Designing a minibinder for Vibrio cystathionine beta-lyase

A lone phenylalanine sits among leucines, isoleucines and charged residues at a mostly helical site on Vibrio cystathionine beta-lyase, the target of this 93-residue minibinder. All structures and binding effects here are computed, not measured.

Target sequence, possibly one domain of the enzyme: MGRNWIFAEQKGREMRLDAEANAFKDSAPVAVTPPFFSHDATLQSYFNKGWKSVSLCEIRLHIGLTHIDEEQDLLSKIRRFRECLSQSLR

Starting binder: GPSREERLGLARQFFTEEGLREARRSAERMSEELRRRALRALAELIRELFGLSDAEVASLVEEARRSARNSVEAIVKFYELGRRQFAEMAASQ

Modelled complex:
Amino acid sequence: MGRNWIFAEQKGREMRLDAEANAFKDSAPVAVTPPFFSHDATLQSYFNKGWKSVSLCEIRLHIGLTHIDEEQDLLSKIRRFRECLSQSLR
Amino acid sequence: GPSREERLGLARQFFTEEGLREARRSAERMSEELRRRALRALAELIRELFGLSDAEVASLVEEARRSARNSVEAIVKFYELGRRQFAEMAASQ
């Protein structure tokens, strides 16, 4: 479990969330295929894992936090995050 | 339950500098009763995100309360403790 593998996976997750937020702004779909990240096949595989691991709930949270149309009430925010944690059981 | 990566992802979205500022502003608008509810709810979220025991969480809540000048600062301090927990979890792999 190298530092590079963790970095690649995290980058995949980050880029997925960025892509979804940009697509939301443009009312466009996000491509299913993960983008190119590295010529190193192992690093690309971890990046792809990260990209594919982002849940719909995480995407909705990210978009809501990025586009300030939603209320900023701390109790409501905590509730939404806890709902995402519980949904991972599905 | 949720995977380590899912928990880290959610913690990363929640425990930001902007999130801390928003939590402070939100807490400032609350009654004392709502602040107690908010601190309790935040403690539950931190327990779930980081896999802490009830005792570990209770200890962190008490630390925040003892070090804080008022109930708003207790929430802010506890949020900061959560940010520290996230940094430790993120660094452990």
């Amino acid at each position: 479990m190298g530092r590079n593998w963790i970095f690649a996976e995290q980058k995949g997750r980050e880029m997925r969330l960025d892509a979804e937020a940009n697509a939301f702004k443009d009312s466009a779909p996000v491509a299913v295929t993960p983008p190119f990240f590295s010529h190193d096949a192992t690093l690309q595989s971890y990046f792809n894992k990260g990209w594919k691991s982002v849940s719909l709930c995480e995407i909705r949270l990210h978009i809501g936090l990025t586009h300030i149309d939603e209320e900023q009430d701390l109790l409501s925010k905590i509730r939404r995050f806890r709902e995402c944690l519980s949904q991972s059981l599905r | 339950g949720p995977s380590r990566e899912e928990r880290l992802g959610l913690a990363r979205q929640f425990f930001t500098e902007e999130g801390l500022r928003e939590a402070r502003r939100s807490a400032e608008r609350m009654s004392e009763e709502l602040r107690r509810r908010a601190l309790r709810a935040l403690a539950e979220l931190i327990r779930e995100l980081f896999g802490l025991s009830d005792a570990e969480v209770a200890s962190l809540v008490e630390e925040a309360r003892r070090s804080a000048r008022n109930s708003v600062e207790a929430i802010v301090k506890f949020y900061e403790l959560g940010r520290r927990q996230f940094a430790e979890m993120a660094a452990s792999q």

Mutations always belong to the binder. Each candidate is built on, and compared with, the working design, meaning the best so far.

1. After G1P, E5A and E18K, does the binder bind more or less avidly? Prediction: more avidly. In helix 1, E5 lay against target E9, like charge beside like. Alanine removes that likely repulsion, and its backbone hydrogen-bonds to target R13. P1 has no stable contact and K18 only grazes target L65. All three mutations are carried forward.

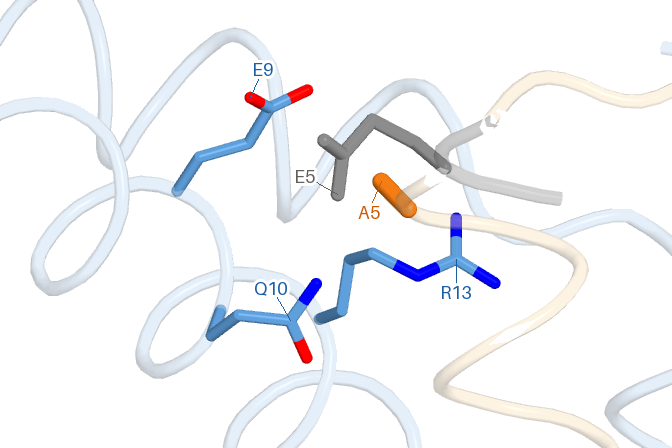
E5A with target E9, Q10 and R13; in close-ups, old side chains are gray, new ones orange and target residues blue. Throughout, dashed lines are the polar contacts of just the one model drawn; the discussion ignores those that don't recur across predictions.

2. Is the F14H, L45K candidate better, worse or the same? Prediction: far worse. F14 in helix 1 and L45 in helix 3 both packed against target I78 and F81. With polar replacements, no reliable binding arrangement emerges, probably because this greasy patch poorly compensates them for leaving water.

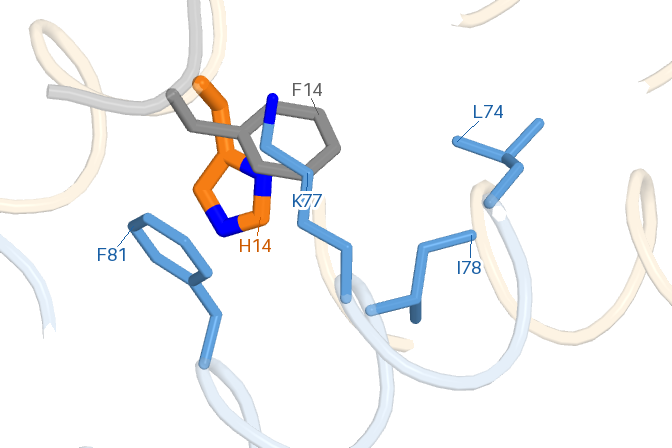
F14H, laid onto the earlier pose, with target L74, K77, I78 and F81.

3. E6D with F14N would impair recognition of the target. True? Prediction: true, severely. The binder cannot be placed with confidence. E6 formed a salt bridge with target R90, while F14 covered target K77, I78 and F81. Small, polar asparagine seems a poor substitute for that ring, though shortening E6 may also matter.

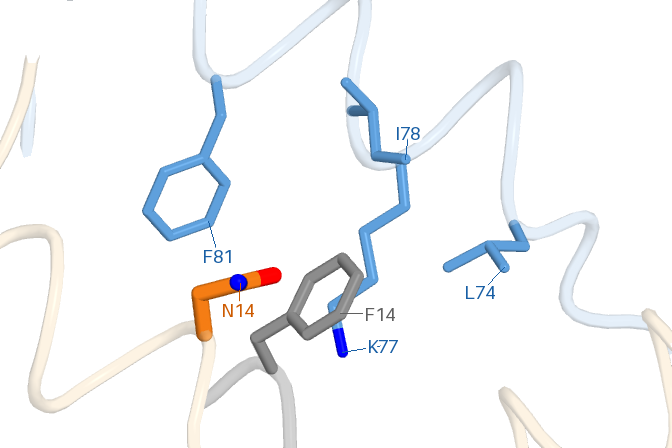
F14N with target L74, K77, I78 and F81.

4. True or false: K18P with E22D changes binding very little. Prediction: false; binding deteriorates. These helix 2 positions only brushed target L65 and K77. The binder now sits differently, with D22 against target L89 and P18 lacking a stable partner. Such faint original contacts explain little, though proline may disturb the helix.

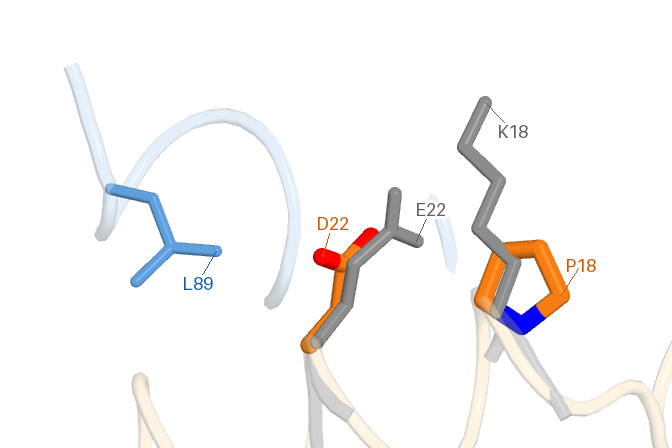
E22D and K18P with target L89, the old binder laid onto the new pose.

5. Do E6I and A38F make binding more or less avid? Prediction: apparently neither. I6 gives up the salt bridge to target R90. In helix 3, A38 touched target L75, whereas F38 meets target L65, F81 and L85 in a different pose. New packing may offset the losses, but the working design stays.

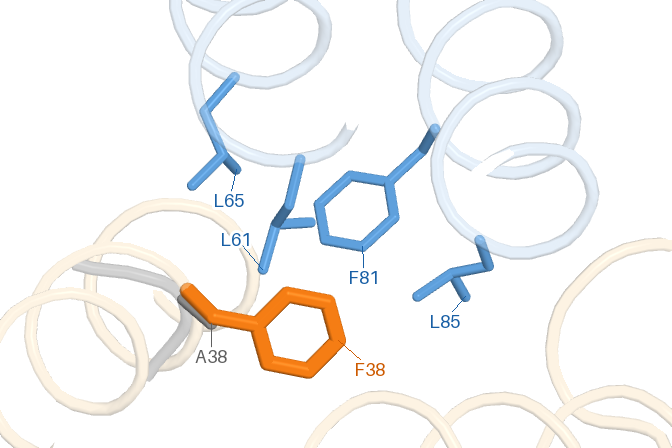
A38F with target L61, L65, F81 and L85, the old binder laid onto the new pose.

6. How does the A5Y, S26D candidate compare with the working design? Prediction: worse. Y5 rests on target E9 but lacks the backbone hydrogen bond to target R13. In helix 2, D26 keeps serine's hydrogen bond to the backbone of target L74, yet presses against target D73, where two acids may repel.

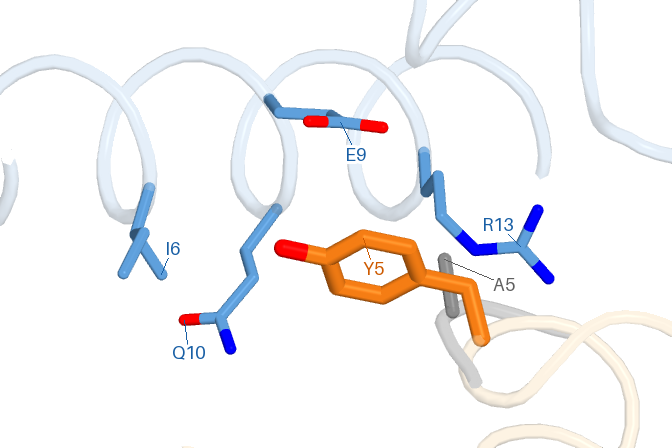
A5Y with target I6, E9, Q10 and R13.

7. P2M, F14Q and A38V would impair recognition. True? Prediction: true, severely. P2 touched target L85, A38 touched target L75, and F14 covered the patch around target F81. No convincing pose remains. Another polar residue at position 14 is the likeliest cause, although nothing isolates it.

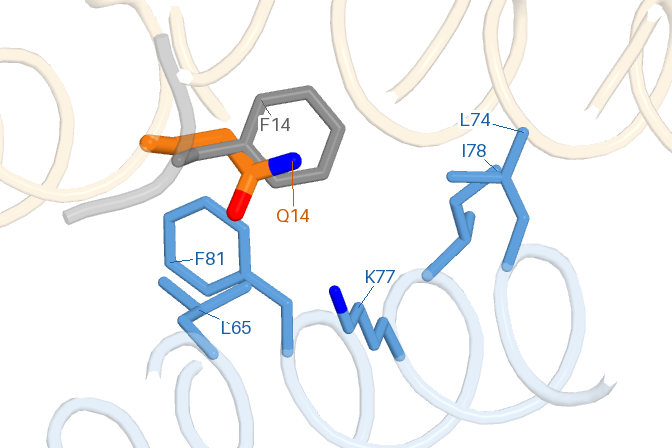
F14Q with target L65, L74, K77, I78 and F81.

8. True or false: L10F with A41K leaves binding much as it is. Prediction: false; binding weakens. L10 in helix 1 nestled among target E58, F81, C84 and L85, and A41 in helix 3 touched target I78. The binder repositions, putting F10 on target L75 and K41 in a salt bridge with target D69. The larger side chains may not fit the original arrangement.

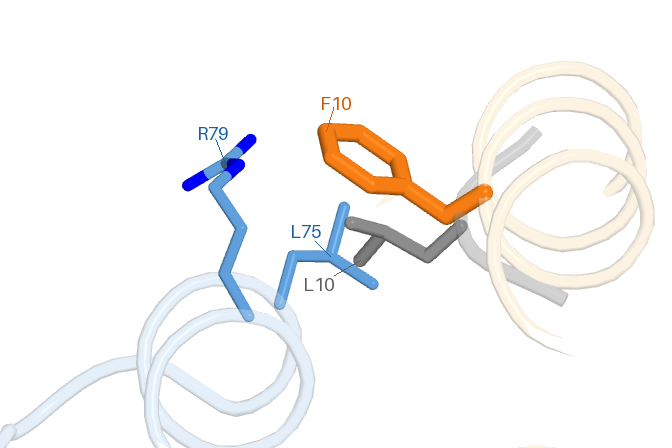
L10F with target L75 and R79, the old binder laid onto the new pose.

9. After Q13M and A41E, is binding more or less avid? Prediction: more avid. In helix 1, methionine sacrifices glutamine's hydrogen bond to the backbone of target H62, but still packs against target H62 and F81 and reaches target L17 and L65. E41 trades target I78 for L75 and a salt bridge with R79. Both mutations plausibly suit their surroundings, one greasy and one basic, and both are kept.

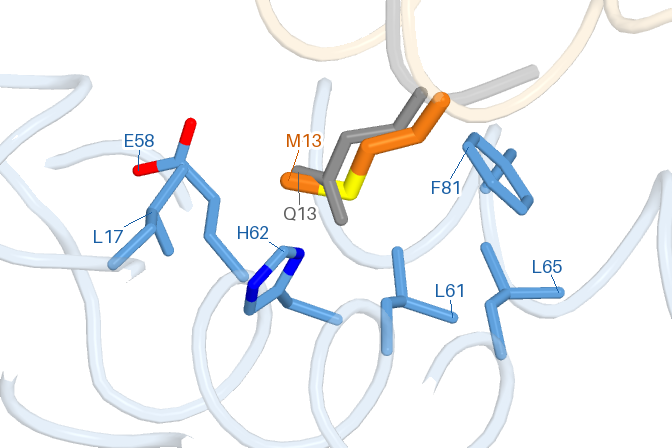
Q13M with target L17, E58, L61, H62, L65 and F81.

10. Is the R7A, A23N, S26T candidate better, worse or the same? Prediction: far worse. N23 still touches target L74, but T26 loses serine's hydrogen bond to that residue's backbone and most of its packing. A7 drops a faint contact with target L85. Helix 2 may need small side chains to lie close here.

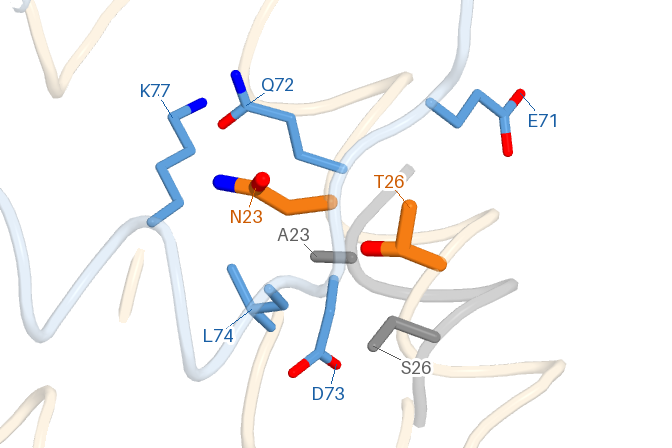
S26T and A23N with target E71, Q72, D73, L74 and K77.

11. E6Q with R37E would impair recognition. True? Prediction: not true; recognition improves. Q6 exchanges the salt bridge with target R90 for a hydrogen bond to the backbone of target S53. In helix 3, R37 faced the like charge of target R79; E37 forms a salt bridge with it and still packs against target L75. Turning repulsion into attraction probably helps, and both mutations join the working design.

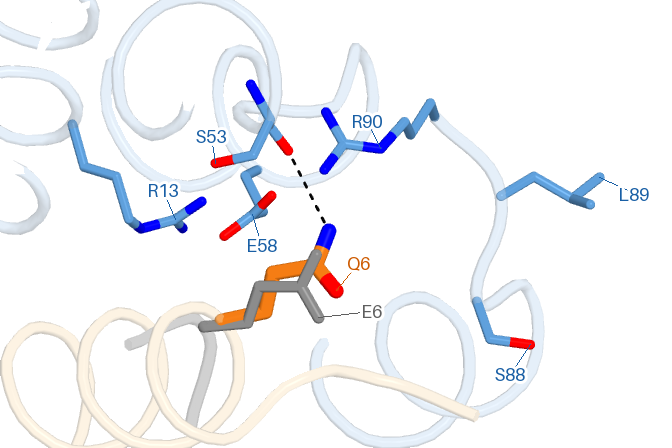
E6Q with target R13, S53, E58, S88, L89 and R90.

12. True or false: L45I with E48F changes binding very little. Prediction: false; binding deteriorates. I45 keeps leucine's contacts with target I78, F81 and R82. Further along helix 3, F48 swaps a salt bridge with target R82 for packing against target L85. That trade, or isoleucine's lower helix preference, could be responsible.

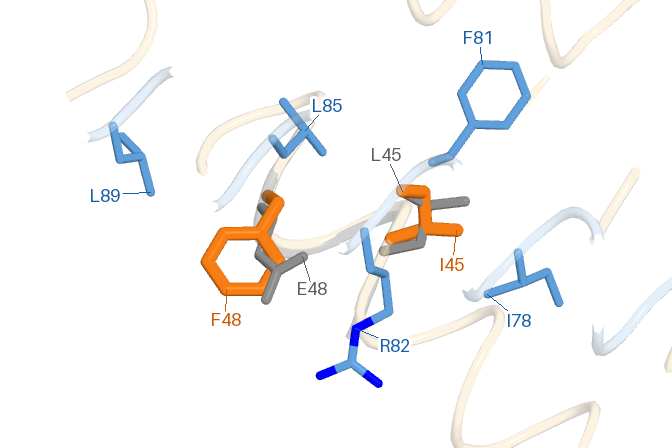
L45I and E48F with target I78, F81, R82, L85 and L89.

13. Do L10S, E37M and A91L make binding more or less avid? Prediction: much less avid. S10 holds only target F81, letting go of target E58, C84 and L85. M37 stays on target L75 but cannot pair with R79. Position 91 has no stable target contact either way. Lost hydrophobic packing and a lost charge pair probably add up.

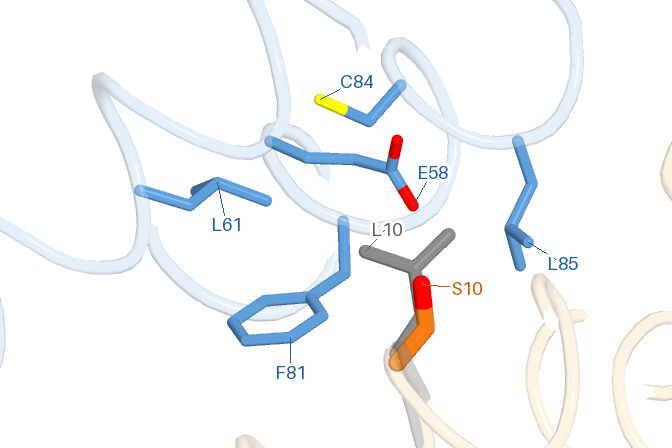
L10S with target E58, L61, F81, C84 and L85.

14. Is the F14I, E41L candidate better, worse or the same? Prediction: far worse, with no dependable pose. Leucine cannot reproduce E41's salt bridges to target R79 and R82. Isoleucine is hydrophobic but lacks the flat ring that F14 laid against target K77, I78 and F81. Either loss could be decisive.

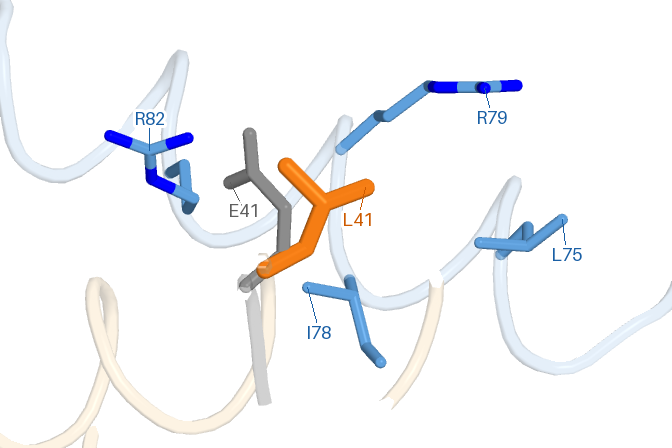
E41L with target L75, I78, R79 and R82.

15. F14Y, K18R and E48K would impair recognition. True? Prediction: not true; recognition stays about steady. Y14 preserves the packing against target K77, I78 and F81, and R18 remains peripheral. K48 loses the salt bridge to target R82, while binder E22 gains one with target K77, perhaps compensating. None of the mutations is kept.

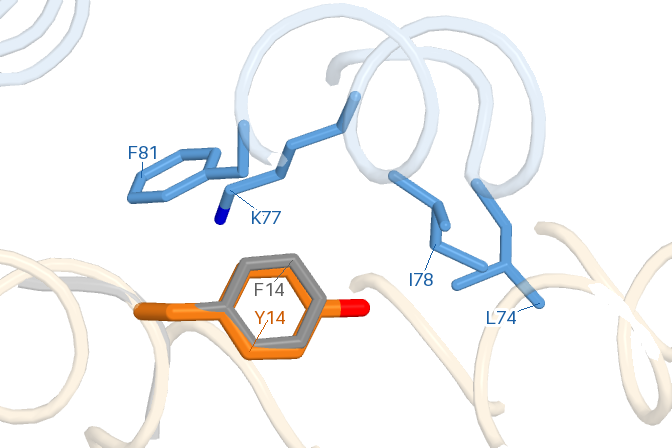
F14Y with target L74, K77, I78 and F81.

16. True or false: F14Y, K18I and M30Y together change binding very little. Prediction: true. Y14 again matches phenylalanine's contacts, and I18 has no stable partner. In a binder loop, M30 only skimmed target D73, L74 and L75; Y30 packs against them and hydrogen-bonds to D73 and the L75 backbone. Binder R29 loses its salt bridge with target E71, possibly offsetting this. The working design stands.

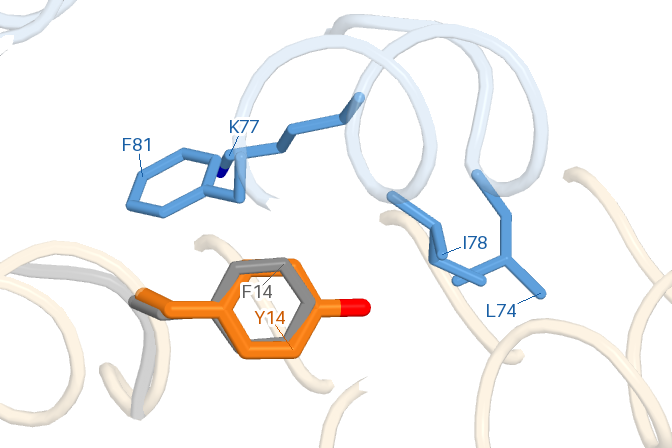
F14Y with target L74, K77, I78 and F81.

17. After Q6E, M13Q and A23V, is binding more or less avid? Prediction: much less avid. E6 loses the hydrogen bond to target S53 and only skims its neighbors. Q13 regains its hydrogen bond to target H62 but leaves target L17 and E58. V23 still touches target L74. The two reversions undo earlier contacts, though valine's bulk may contribute.

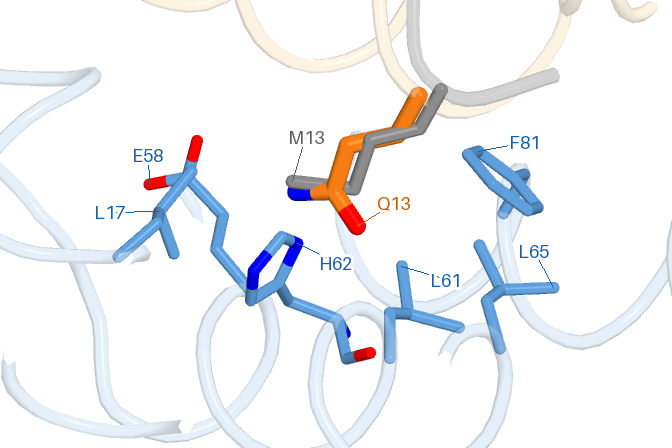
M13Q with target L17, E58, L61, H62, L65 and F81.

18. How does the R7I, E48Y candidate compare with the working design? Prediction: worse. I7 loses a slight contact with target L85, and Y48 settles on that leucine instead of pairing with target R82. Binder Q6 also loses its hydrogen bond to target S53. Since lysine at position 48 was tolerated, the missing salt bridge alone seems an insufficient explanation.

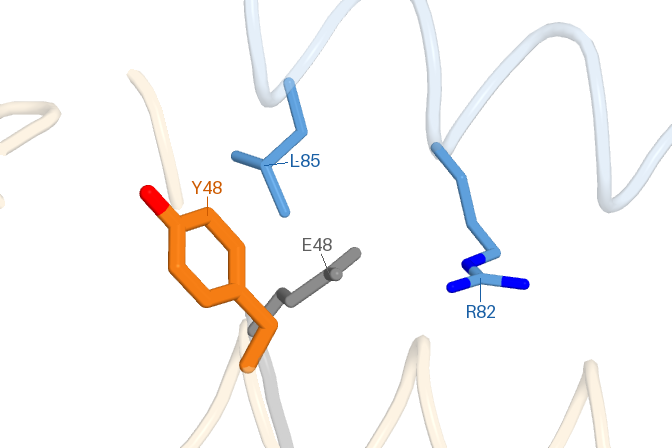
E48Y with target R82 and L85.

The best design overall is candidate 11, carrying G1P, E5A, E6Q, Q13M, E18K, R37E and A41E. It is predicted to bind far better than the start, with a confidently modelled interface.

Final binder: PPSRAQRLGLARMFFTEKGLREARRSAERMSEELRREALRELAELIRELFGLSDAEVASLVEEARRSARNSVEAIVKFYELGRRQFAEMAASQ

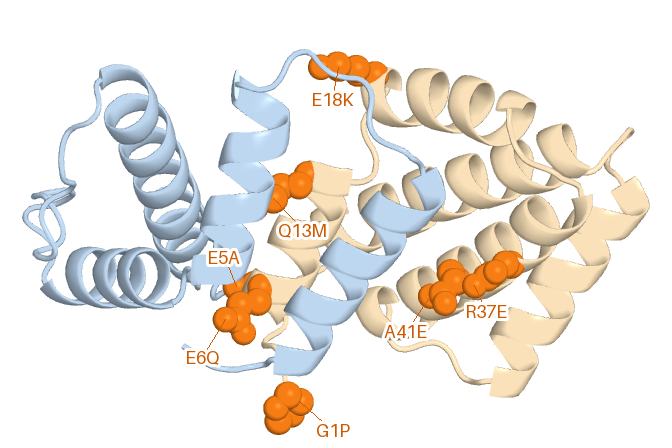
The final complex, with the target pale blue, the binder pale orange and side chains that differ from the start as orange spheres.

What does this target want? Because mutations came in groups, individual preferences are inferences. The predictions favor a hydrophobic center over target I78, F81 and L85: phenylalanine or tyrosine at binder position 14, leucines at 10 and 45, and methionine at 13 reaching target L17. Around it, they favor glutamates at binder positions 37 and 41 facing target R79 and R82, with the glutamate at 48 less essential. They also favor neutral A5 and Q6 in helix 1, and small A23 and S26 in helix 2 against target L74.

The predictions argue against non-phenyl replacements at binder position 14, resizing L10, enlarging positions 23 and 26, aromatic residues at 48, and like charges facing target E9 or R79.